Student: The target is a histidine phosphatase family protein from Streptomyces.

Its sequence is: MSVDVPRNIVLLRHAKADWPQVADHERPLAERGRQDAPAAGEWLAGHGFSPQLTLCSTATRTRETWKLVVHQLPHRPKTVYEDRLYDAPPGQIIEVINETPDEVTDLLVIGHNPGMQSVAELLVGTAEQEAQERISRGFPTAAVAVLRHTGSWKSVESGRTHLTEFWAPHE

The starting minibinder is: MPYRRYDEEEIEEMVRQFYRTVKELEAAIERGRPRLVKIDLEAALQIYRRVRESGSIEYSRELRRRLEEVLRRLR

This is the structural model for those sequences.
């Protein structure tokens, strides 16, 4: 597999979750989150991002976010529910990304903060100006960062990506 | 205002993530995994800076002390 093929890493923080009396892993989306998640999907589709593989944390709030996002996409990708992404530290998230088969050129990762924000900040070496300005304000729920990497998934590491887009829902 | 303001729950989540990151960093050091050491160290430093920027003096001091302990092990 050619290592010169550009690859996209799309990072999605789950939409706003509720606080009923359940375990953290089982927290569902709040009403606002159910409204925001489809908007993230519409944005992805409208900007031509159609993942070939989605890695989604096992938590209810990430699964519910994904179900609402995927309905907006033109094609349903292979989806893996990965428990190593649940409330994961950034090094672990990067290890999971490194395991992606090189045939994949467009990867979506759905997880939690502060991990999503930390991974984006670690991996970015260069950035489009507008995207950099937006991400500098934070990584809110349902926000999306698109990182481009030229090279194998195994070579994804600090400073190796270019931030092309950042989007967050309107409030 | 920018999205970088943090409420108390978000700060506590950052503190938990810091300690998980340090645990991974220590494991990477023990196993001789220098690429993971670099990644986890940089992540721990970034989380610490966010906690410091939140204005949480007690957590900032706590995390700094823990980070200094780990940095001594890298020598």
């Amino acid at each position: 597999m050619s290592v010169d093929v550009p690859r996209n890493i799309v990072l999605l923080r789950h939409a706003k979750a509720d606080w009923p009396q359940v375990a953290d892993h089982e927290r569902p989306l709040a009403e606002r989150g159910r409204q925001d998640a489809p908007a993230a999907g519409e944005w992805l589709a409208g900007h031509g991002f159609s993942p070939q593989l989605t890695l989604c944390s096992t938590a209810t709030r990430t699964r519910e976010t994904w179900k609402l996002v995927v309905h907006q996409l033109p094609h349903r990708p292979k989806t893996v529910y990965e428990d190593r992404l649940y409330d994961a530290p950034p090094g672990q998230i990067i290890e999971v990304i490194n395991e992606t088969p090189d045939e994949v050129t467009d990867l979506l990762v759905i997880g939690h903060n502060p991990g999503m924000q930390s991974v984006a900040e670690l991996l970015v070496g260069t950035a489009e100006q507008e995207a950099q300005e937006r991400i500098s304000r934070g990584f809110p729920t349902a926000a999306v960062a698109v990182l481009r990497h030229t090279g194998s998934w195994k070579s994804v590491e600090s400073g190796r990506t270019h931030l092309t887009e950042f989007w967050a829902p309107h409030e | 205002m920018p999205y970088r303001r943090y409420d108390e729950e978000e700060i506590e989540e950052m503190v938990r993530q810091f300690y998980r990151t340090v645990k991974e960093l220590e494991a990477a050091i023990e196993r001789g995994r220098p690429r993971l050491v670099k990644i986890d160290l940089e992540a721990a430093l970034q989380i610490y800076r966010r906690v410091r920027e939140s204005g949480s003096i007690e957590y900032s001091r706590e995390l700094r002390r823990r980070l200094e302990e780990v940095l001594r092990r890298l020598r």

Tutor: All structures here are model-generated, and the effects on binding are predicted from them rather than measured.

Student: What does E9R do to the binder?

Tutor: It is predicted to be neutral. E9, on the first helix, only grazes target W19, whereas arginine packs against it. Meanwhile, binder R35 loses a hydrogen bond to the backbone of target K154, so gain and loss may cancel. The starting design remains the parent.

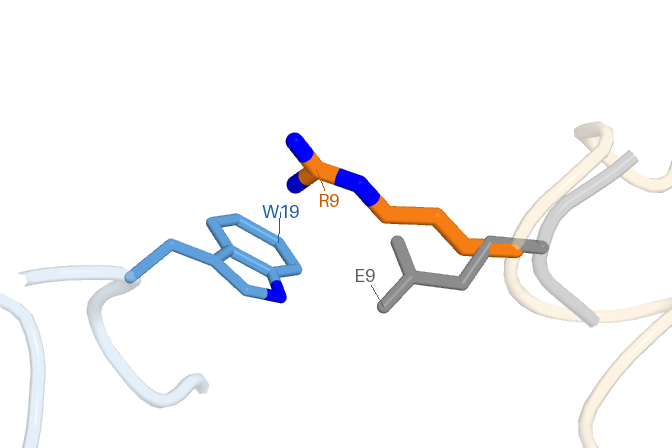
E9R beside target W19, with the old side chain in gray, the new one in orange and target residues in blue. Here and below, any dashes link polar atoms that lie close in one sampled model; the discussion ignores those that don't recur across predictions.

Student: And Y3F?

Tutor: The ranking hardly moves. Neither ring makes lasting contact with the target from this N-terminal loop, so the hydroxyl probably has no job at the interface. Y3 stays.

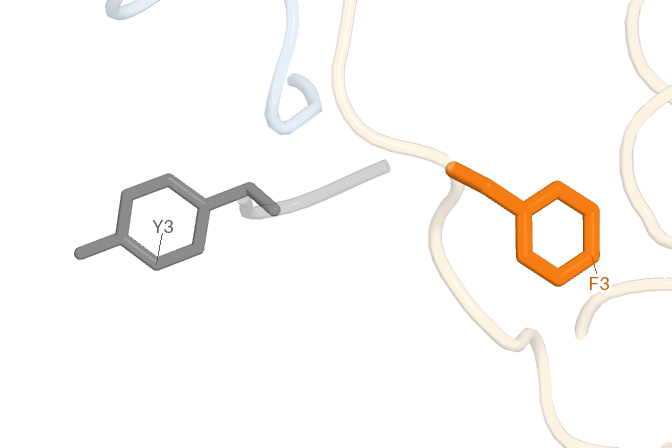
Y3F, with the old binder laid onto the new pose and no target residue near enough to draw.

Student: What about I39S, on the second helix?

Tutor: That variant is less likely to bind, by the model, and is dropped. I39 packs against target I94, and with serine the model cannot place the binder reliably. Serine may be too short to cover that hydrophobic side chain.

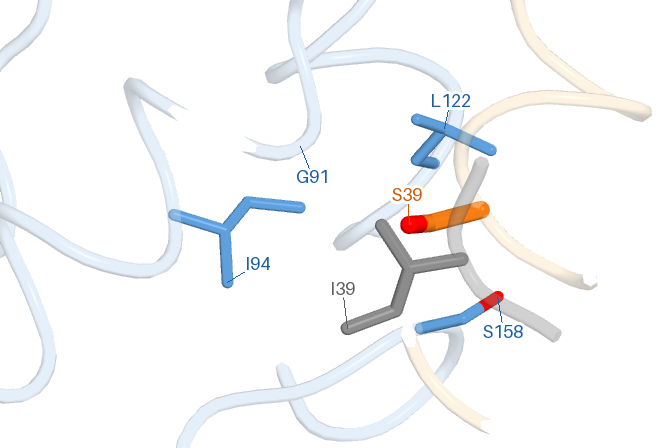
I39S with target G91, I94, L122 and S158.

Student: How does L36I+Q46L fare?

Tutor: It is predicted to boost binding greatly and becomes the parent. Both mutations lie on the second helix. I36 rests against target E95, as leucine did. L46 keeps glutamine's packing on target E121 and L122 and adds S118, and a nonpolar side chain plausibly suits L122 better than an amide. Binder E24 also gains packing and a backbone hydrogen bond with target Q92, though it nears the like-charged E95. Neither mutation appears alone, so the credit belongs to the pair.

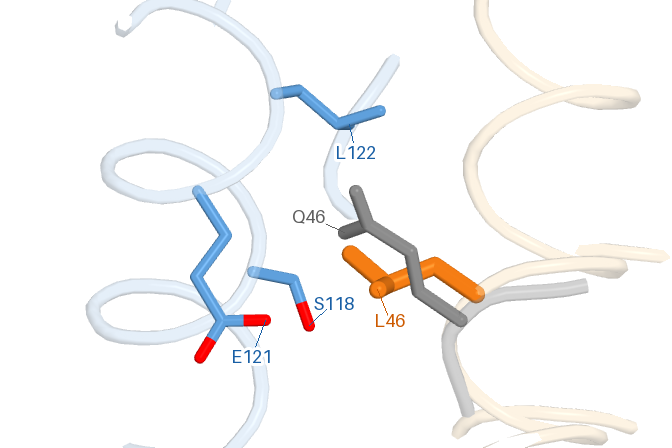
Q46L with target S118, E121 and L122.

Student: What happens with I36S+D40N+I47H+R50P?

Tutor: This variant ranks lower and is set aside. S36 trades packing for a hydrogen bond to target E95. H47 packs on target P90 and bonds to S118, which isoleucine only brushed. However, N40 loses aspartate's bond to the target's G91 backbone, and P50 gives up arginine's contacts with target Q117, S118 and E121, including the E121 salt bridge. Proline may also distort the second helix, but the blame cannot be assigned to one mutation.

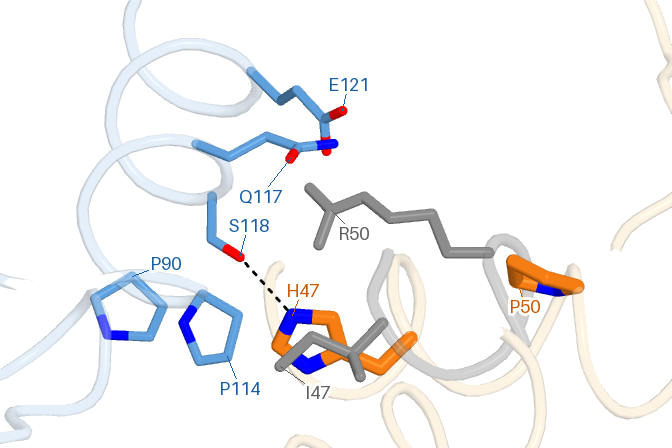
R50P and I47H with target P90, P114, Q117, S118 and E121.

Student: And L46T?

Tutor: It is predicted to destabilize the complex severely, so leucine stays. The parent's packing on target S118, E121 and L122 gives way to an uncertain binding arrangement. Threonine is probably too small and polar for this patch.

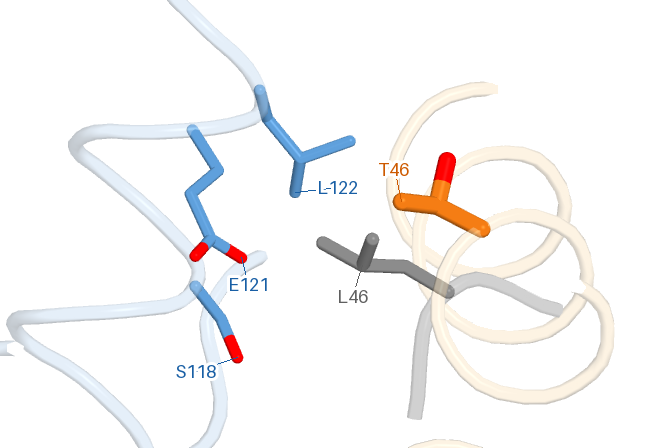
L46T with target S118, E121 and L122.

Student: What about L46M?

Tutor: Methionine is predicted to diminish binding and is not kept. It still packs on target E121 and L122, though no longer on S118. Being nonpolar is apparently not enough, and a flexible, unbranched chain may fit less snugly than leucine.

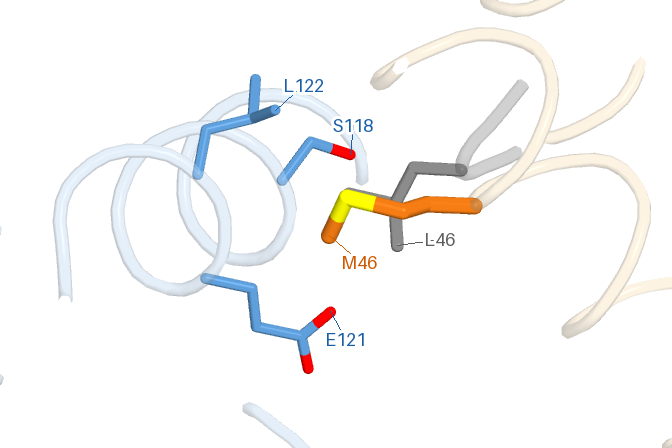
L46M with target S118, E121 and L122.

Student: How does R33G+I39N compare with the parent?

Tutor: It ranks about level, so the parent stands. Glycine removes the binder loop's salt bridge to target E95. N39 keeps the packing on target I94, adds E157 and hydrogen-bonds to the S158 backbone. Elsewhere, binder I47 gains packing on target P90, while binder R35 and D40 lose backbone bonds. Position 39 can evidently be polar in this setting, perhaps because asparagine reaches farther than serine.

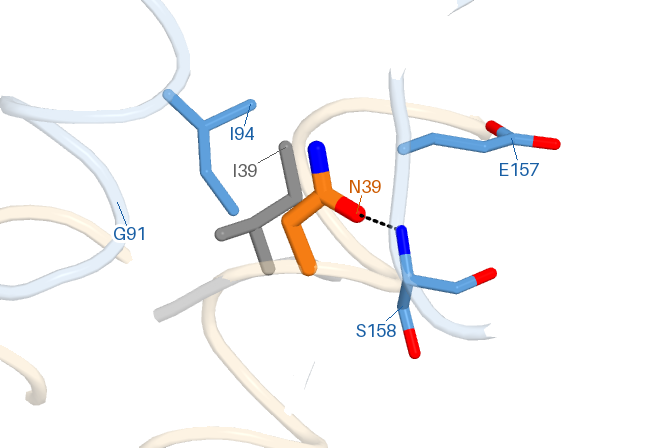
I39N with target G91, I94, E157 and S158.

Student: What about Y6H+R20Y+E24S+D40E?

Tutor: The combination is predicted to be deleterious and is discarded. H6 loses tyrosine's faint touch on target Q117. On the first helix, Y20 still packs on target D87 but lacks arginine's salt bridge and backbone bond, and S24 moves its contact from target G91 and Q92 to P89. E40 adds a bond to the target's Q92 backbone, while binder L46 slips off target S118. Losing the charge pair is a plausible cost, though it is not isolated.

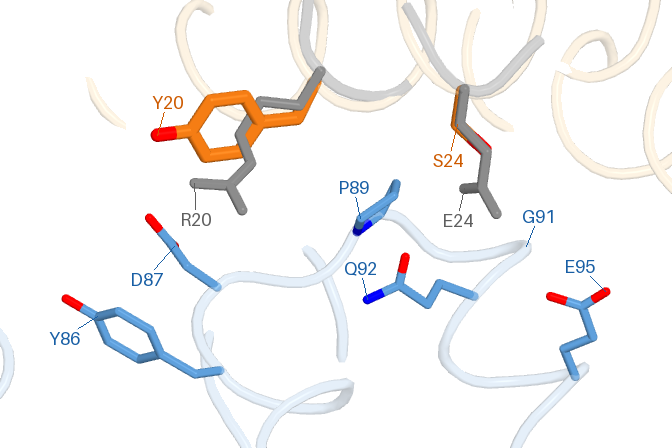
R20Y and E24S with target Y86, D87, P89, G91, Q92 and E95.

Student: And R20Y+I36Y+K38H+I39N?

Tutor: By the model, this variant is far less likely to bind, and it goes no further. In the parent, R20 pairs with target D87, I36 and I39 pack on target E95 and I94, and K38 has no stable partner. The variant has no trustworthy pose, so its contacts cannot explain the drop. I39N was tolerated earlier, which suggests the other mutations or their combination.

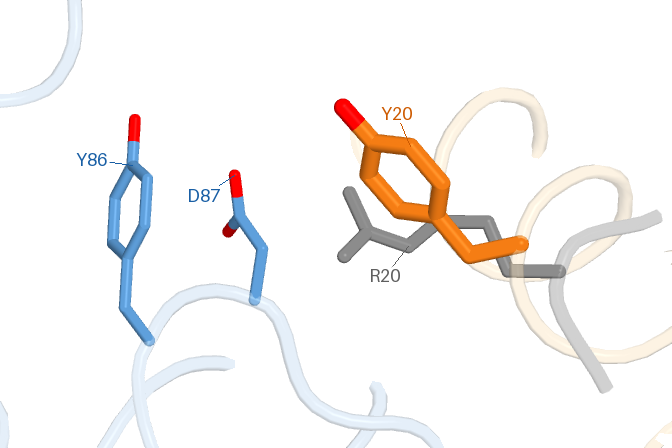
R20Y with target Y86 and D87.

Student: What does L46M+I47S do?

Tutor: It ranks far lower and is rejected. M46 again packs only on target E121 and L122, S47 loses isoleucine's light touch on target S118, and binder R50 stops packing on target Q117. The drop exceeds that of L46M alone, so I47 seems to matter despite its sparse contact, perhaps by supporting neighboring side chains.

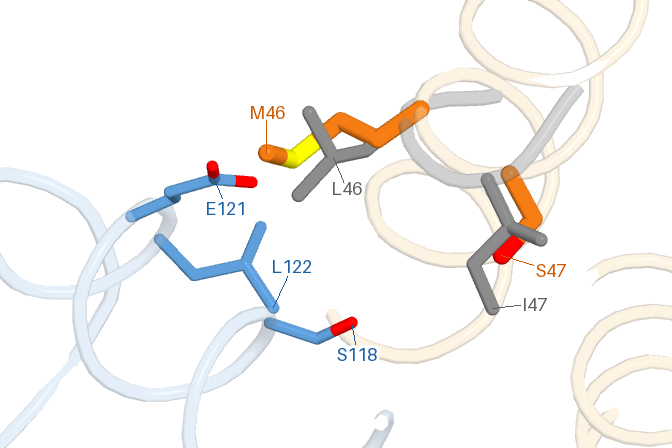
L46M and I47S with target S118, E121 and L122.

Student: How about R35Y+E42V?

Tutor: The pair is predicted to diminish binding sharply, so the parent is unchanged. From the second helix, R35 hydrogen-bonds to target N98 and the K154 and V156 backbones, and E42 bonds to target S158. No dependable pose emerges after the swap. Tyrosine cannot reproduce arginine's spread of hydrogen-bond donors and valine has no polar side chain, so either could contribute.

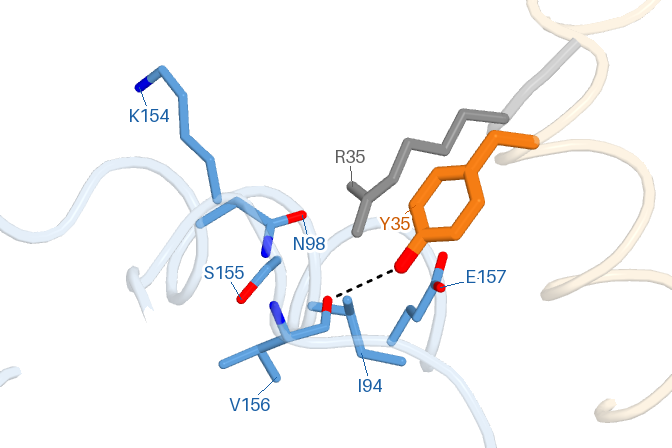
R35Y with target I94, N98, K154, S155, V156 and E157.

Student: And Q17Y?

Tutor: It is predicted to stabilize the complex substantially, and this variant is the new parent. Q17, on the first helix, bonds to the backbone of target A88 and packs on P114. Tyrosine keeps both contacts and extends the packing to target A88, P89, P90 and G115. Prolines, alanine and glycine offer a largely nonpolar surface, so the ring probably buries more of it without sacrificing the hydrogen bond. Binder T21 and I39 also settle against target P90 and G91, respectively.

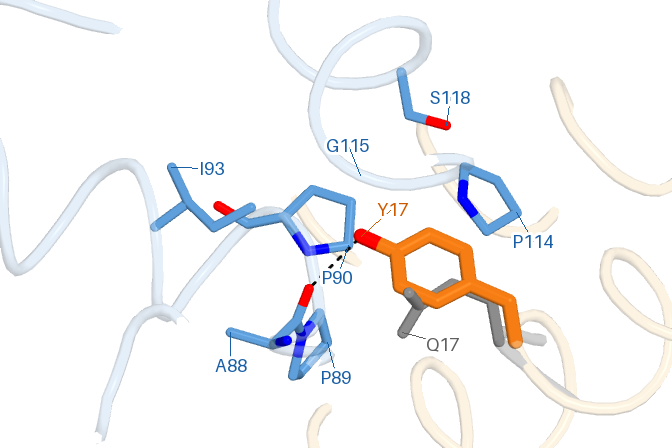
Q17Y with target A88, P89, P90, I93, P114, G115 and S118.

Student: What about P2S+K38R?

Tutor: The predicted effect is neutral, and neither is adopted here. Position 2, in the N-terminal loop, has no lasting target contact either way. On the second helix, K38 skims target S158, and R38 finds no regular partner, so little is exchanged.

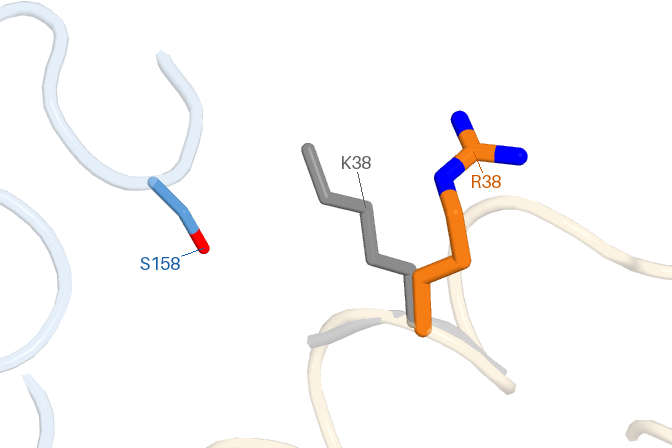
K38R with target S158.

Student: And Y3S+R20K+E24S+K38R?

Tutor: This variant is more likely to bind, by the model, and takes over as parent. Position 3 remains out of contact. K20 keeps arginine's backbone bond to target D87 and its packing on D87 and P89, and adds a D87 salt bridge that this variant's parent lacked. S24 packs on target P89 as glutamate did, and R38 now forms a salt bridge with target E157. Better charge matching may explain the gain, but K38R with P2S brought none, and no mutation can be credited alone.

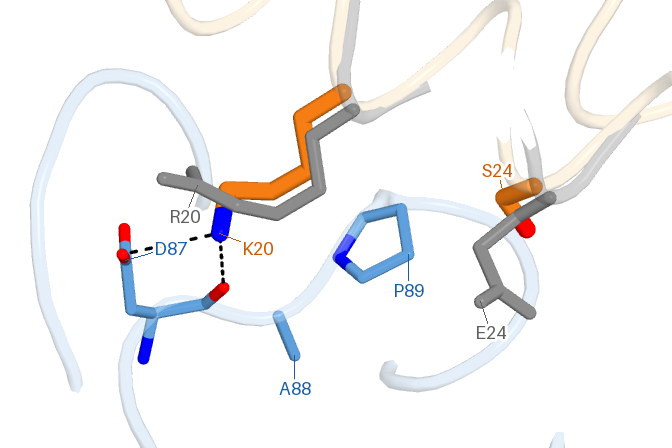
R20K and E24S with target D87, A88 and P89.

Student: What happens with K20S+A43G?

Tutor: It ranks much the same, and the parent is retained. S20 loses lysine's salt bridge and hydrogen bond, hardly reaching target D87 and P89. G43, on the second helix, loosens alanine's packing on target P90, although binder I39 now packs there. The contacts do not readily explain so little change, but the D87 salt bridge appears dispensable here.

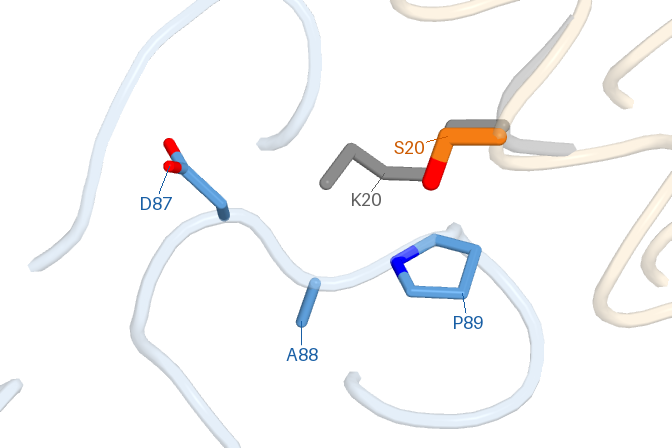
K20S with target D87, A88 and P89.

Student: What about L46I?

Tutor: It is predicted to be neutral, so L46 remains. Both isomers pack on target E121 and L122 in this background. Isoleucine branches near the backbone just as threonine does, which suggests that threonine's trouble was its size or polarity.

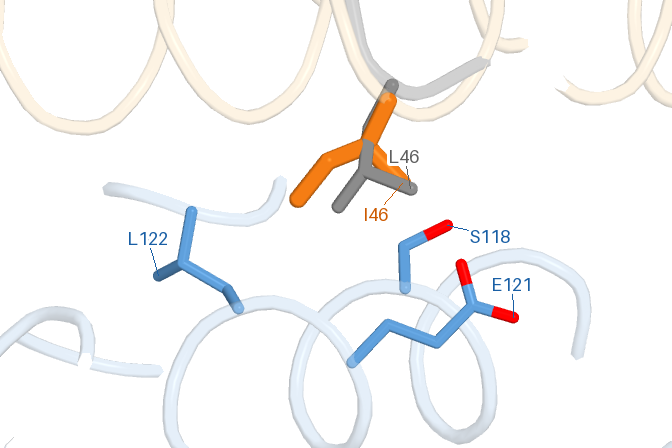
L46I with target S118, E121 and L122.

Student: And E13D+K20R+R35Q+L46I?

Tutor: These are predicted to destabilize the complex and are not carried forward. D13, on the first helix, still packs on target P114, and I46 preserves leucine's contacts. R20 keeps lysine's packing and backbone bond but lacks the salt bridge to target D87. Q35 loses arginine's bonds to target N98 and the V156 backbone. Since L46I and the loss of that salt bridge were each tolerated earlier, R35Q is the leading suspect, though it is not isolated.

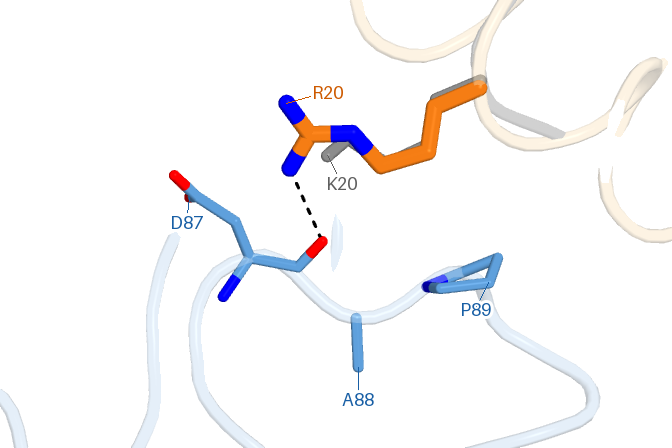
K20R with target D87, A88 and P89.

Student: Which design is best overall?

Tutor: The one carrying Y3S+Q17Y+R20K+E24S+L36I+K38R+Q46L. It ranks far higher than the start, and its predicted interface is confident.

Its sequence is: MPSRRYDEEEIEEMVRYFYKTVKSLEAAIERGRPRIVRIDLEAALLIYRRVRESGSIEYSRELRRRLEEVLRRLR

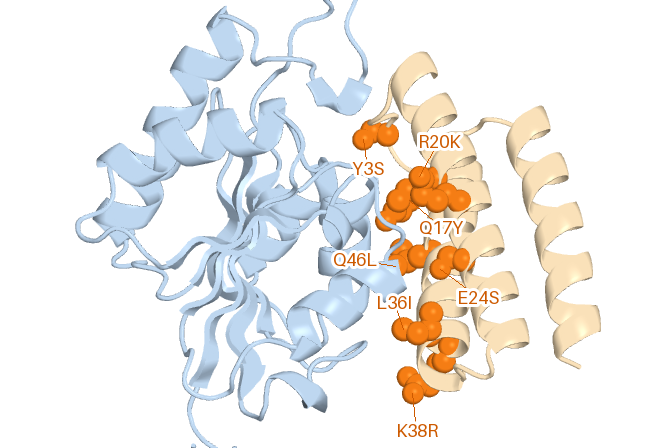
The final complex, with the target in pale blue, the binder in pale orange and side chains that differ from the start as orange spheres.

Student: What does this target want from a binder?

Tutor: The predictions favor close packing from both helices. Binder position 17 suits tyrosine, covering the target's A88 to P90 stretch, P114 and G115 while keeping a backbone hydrogen bond. Position 46 suits leucine or isoleucine against target E121 and L122. Position 39 seems to need enough length to reach target I94, and isoleucine is worth keeping at 47.

Around that packing, they favor polar partners, with less certainty because these positions changed in groups. Binder R35 bonds to target N98 and the V156 backbone, and binder E42 to target S158. Binder K20, R38 and R50 pair with the target's acidic D87, E157 and E121, although the first pairing can be spared. Binder positions 2, 3 and 9 look permissive.

The predictions argue against threonine or methionine at 46 and serine at 39 or 47. More tentatively, they discourage tyrosine at 20, proline at 50 and replacing the arginine at 35.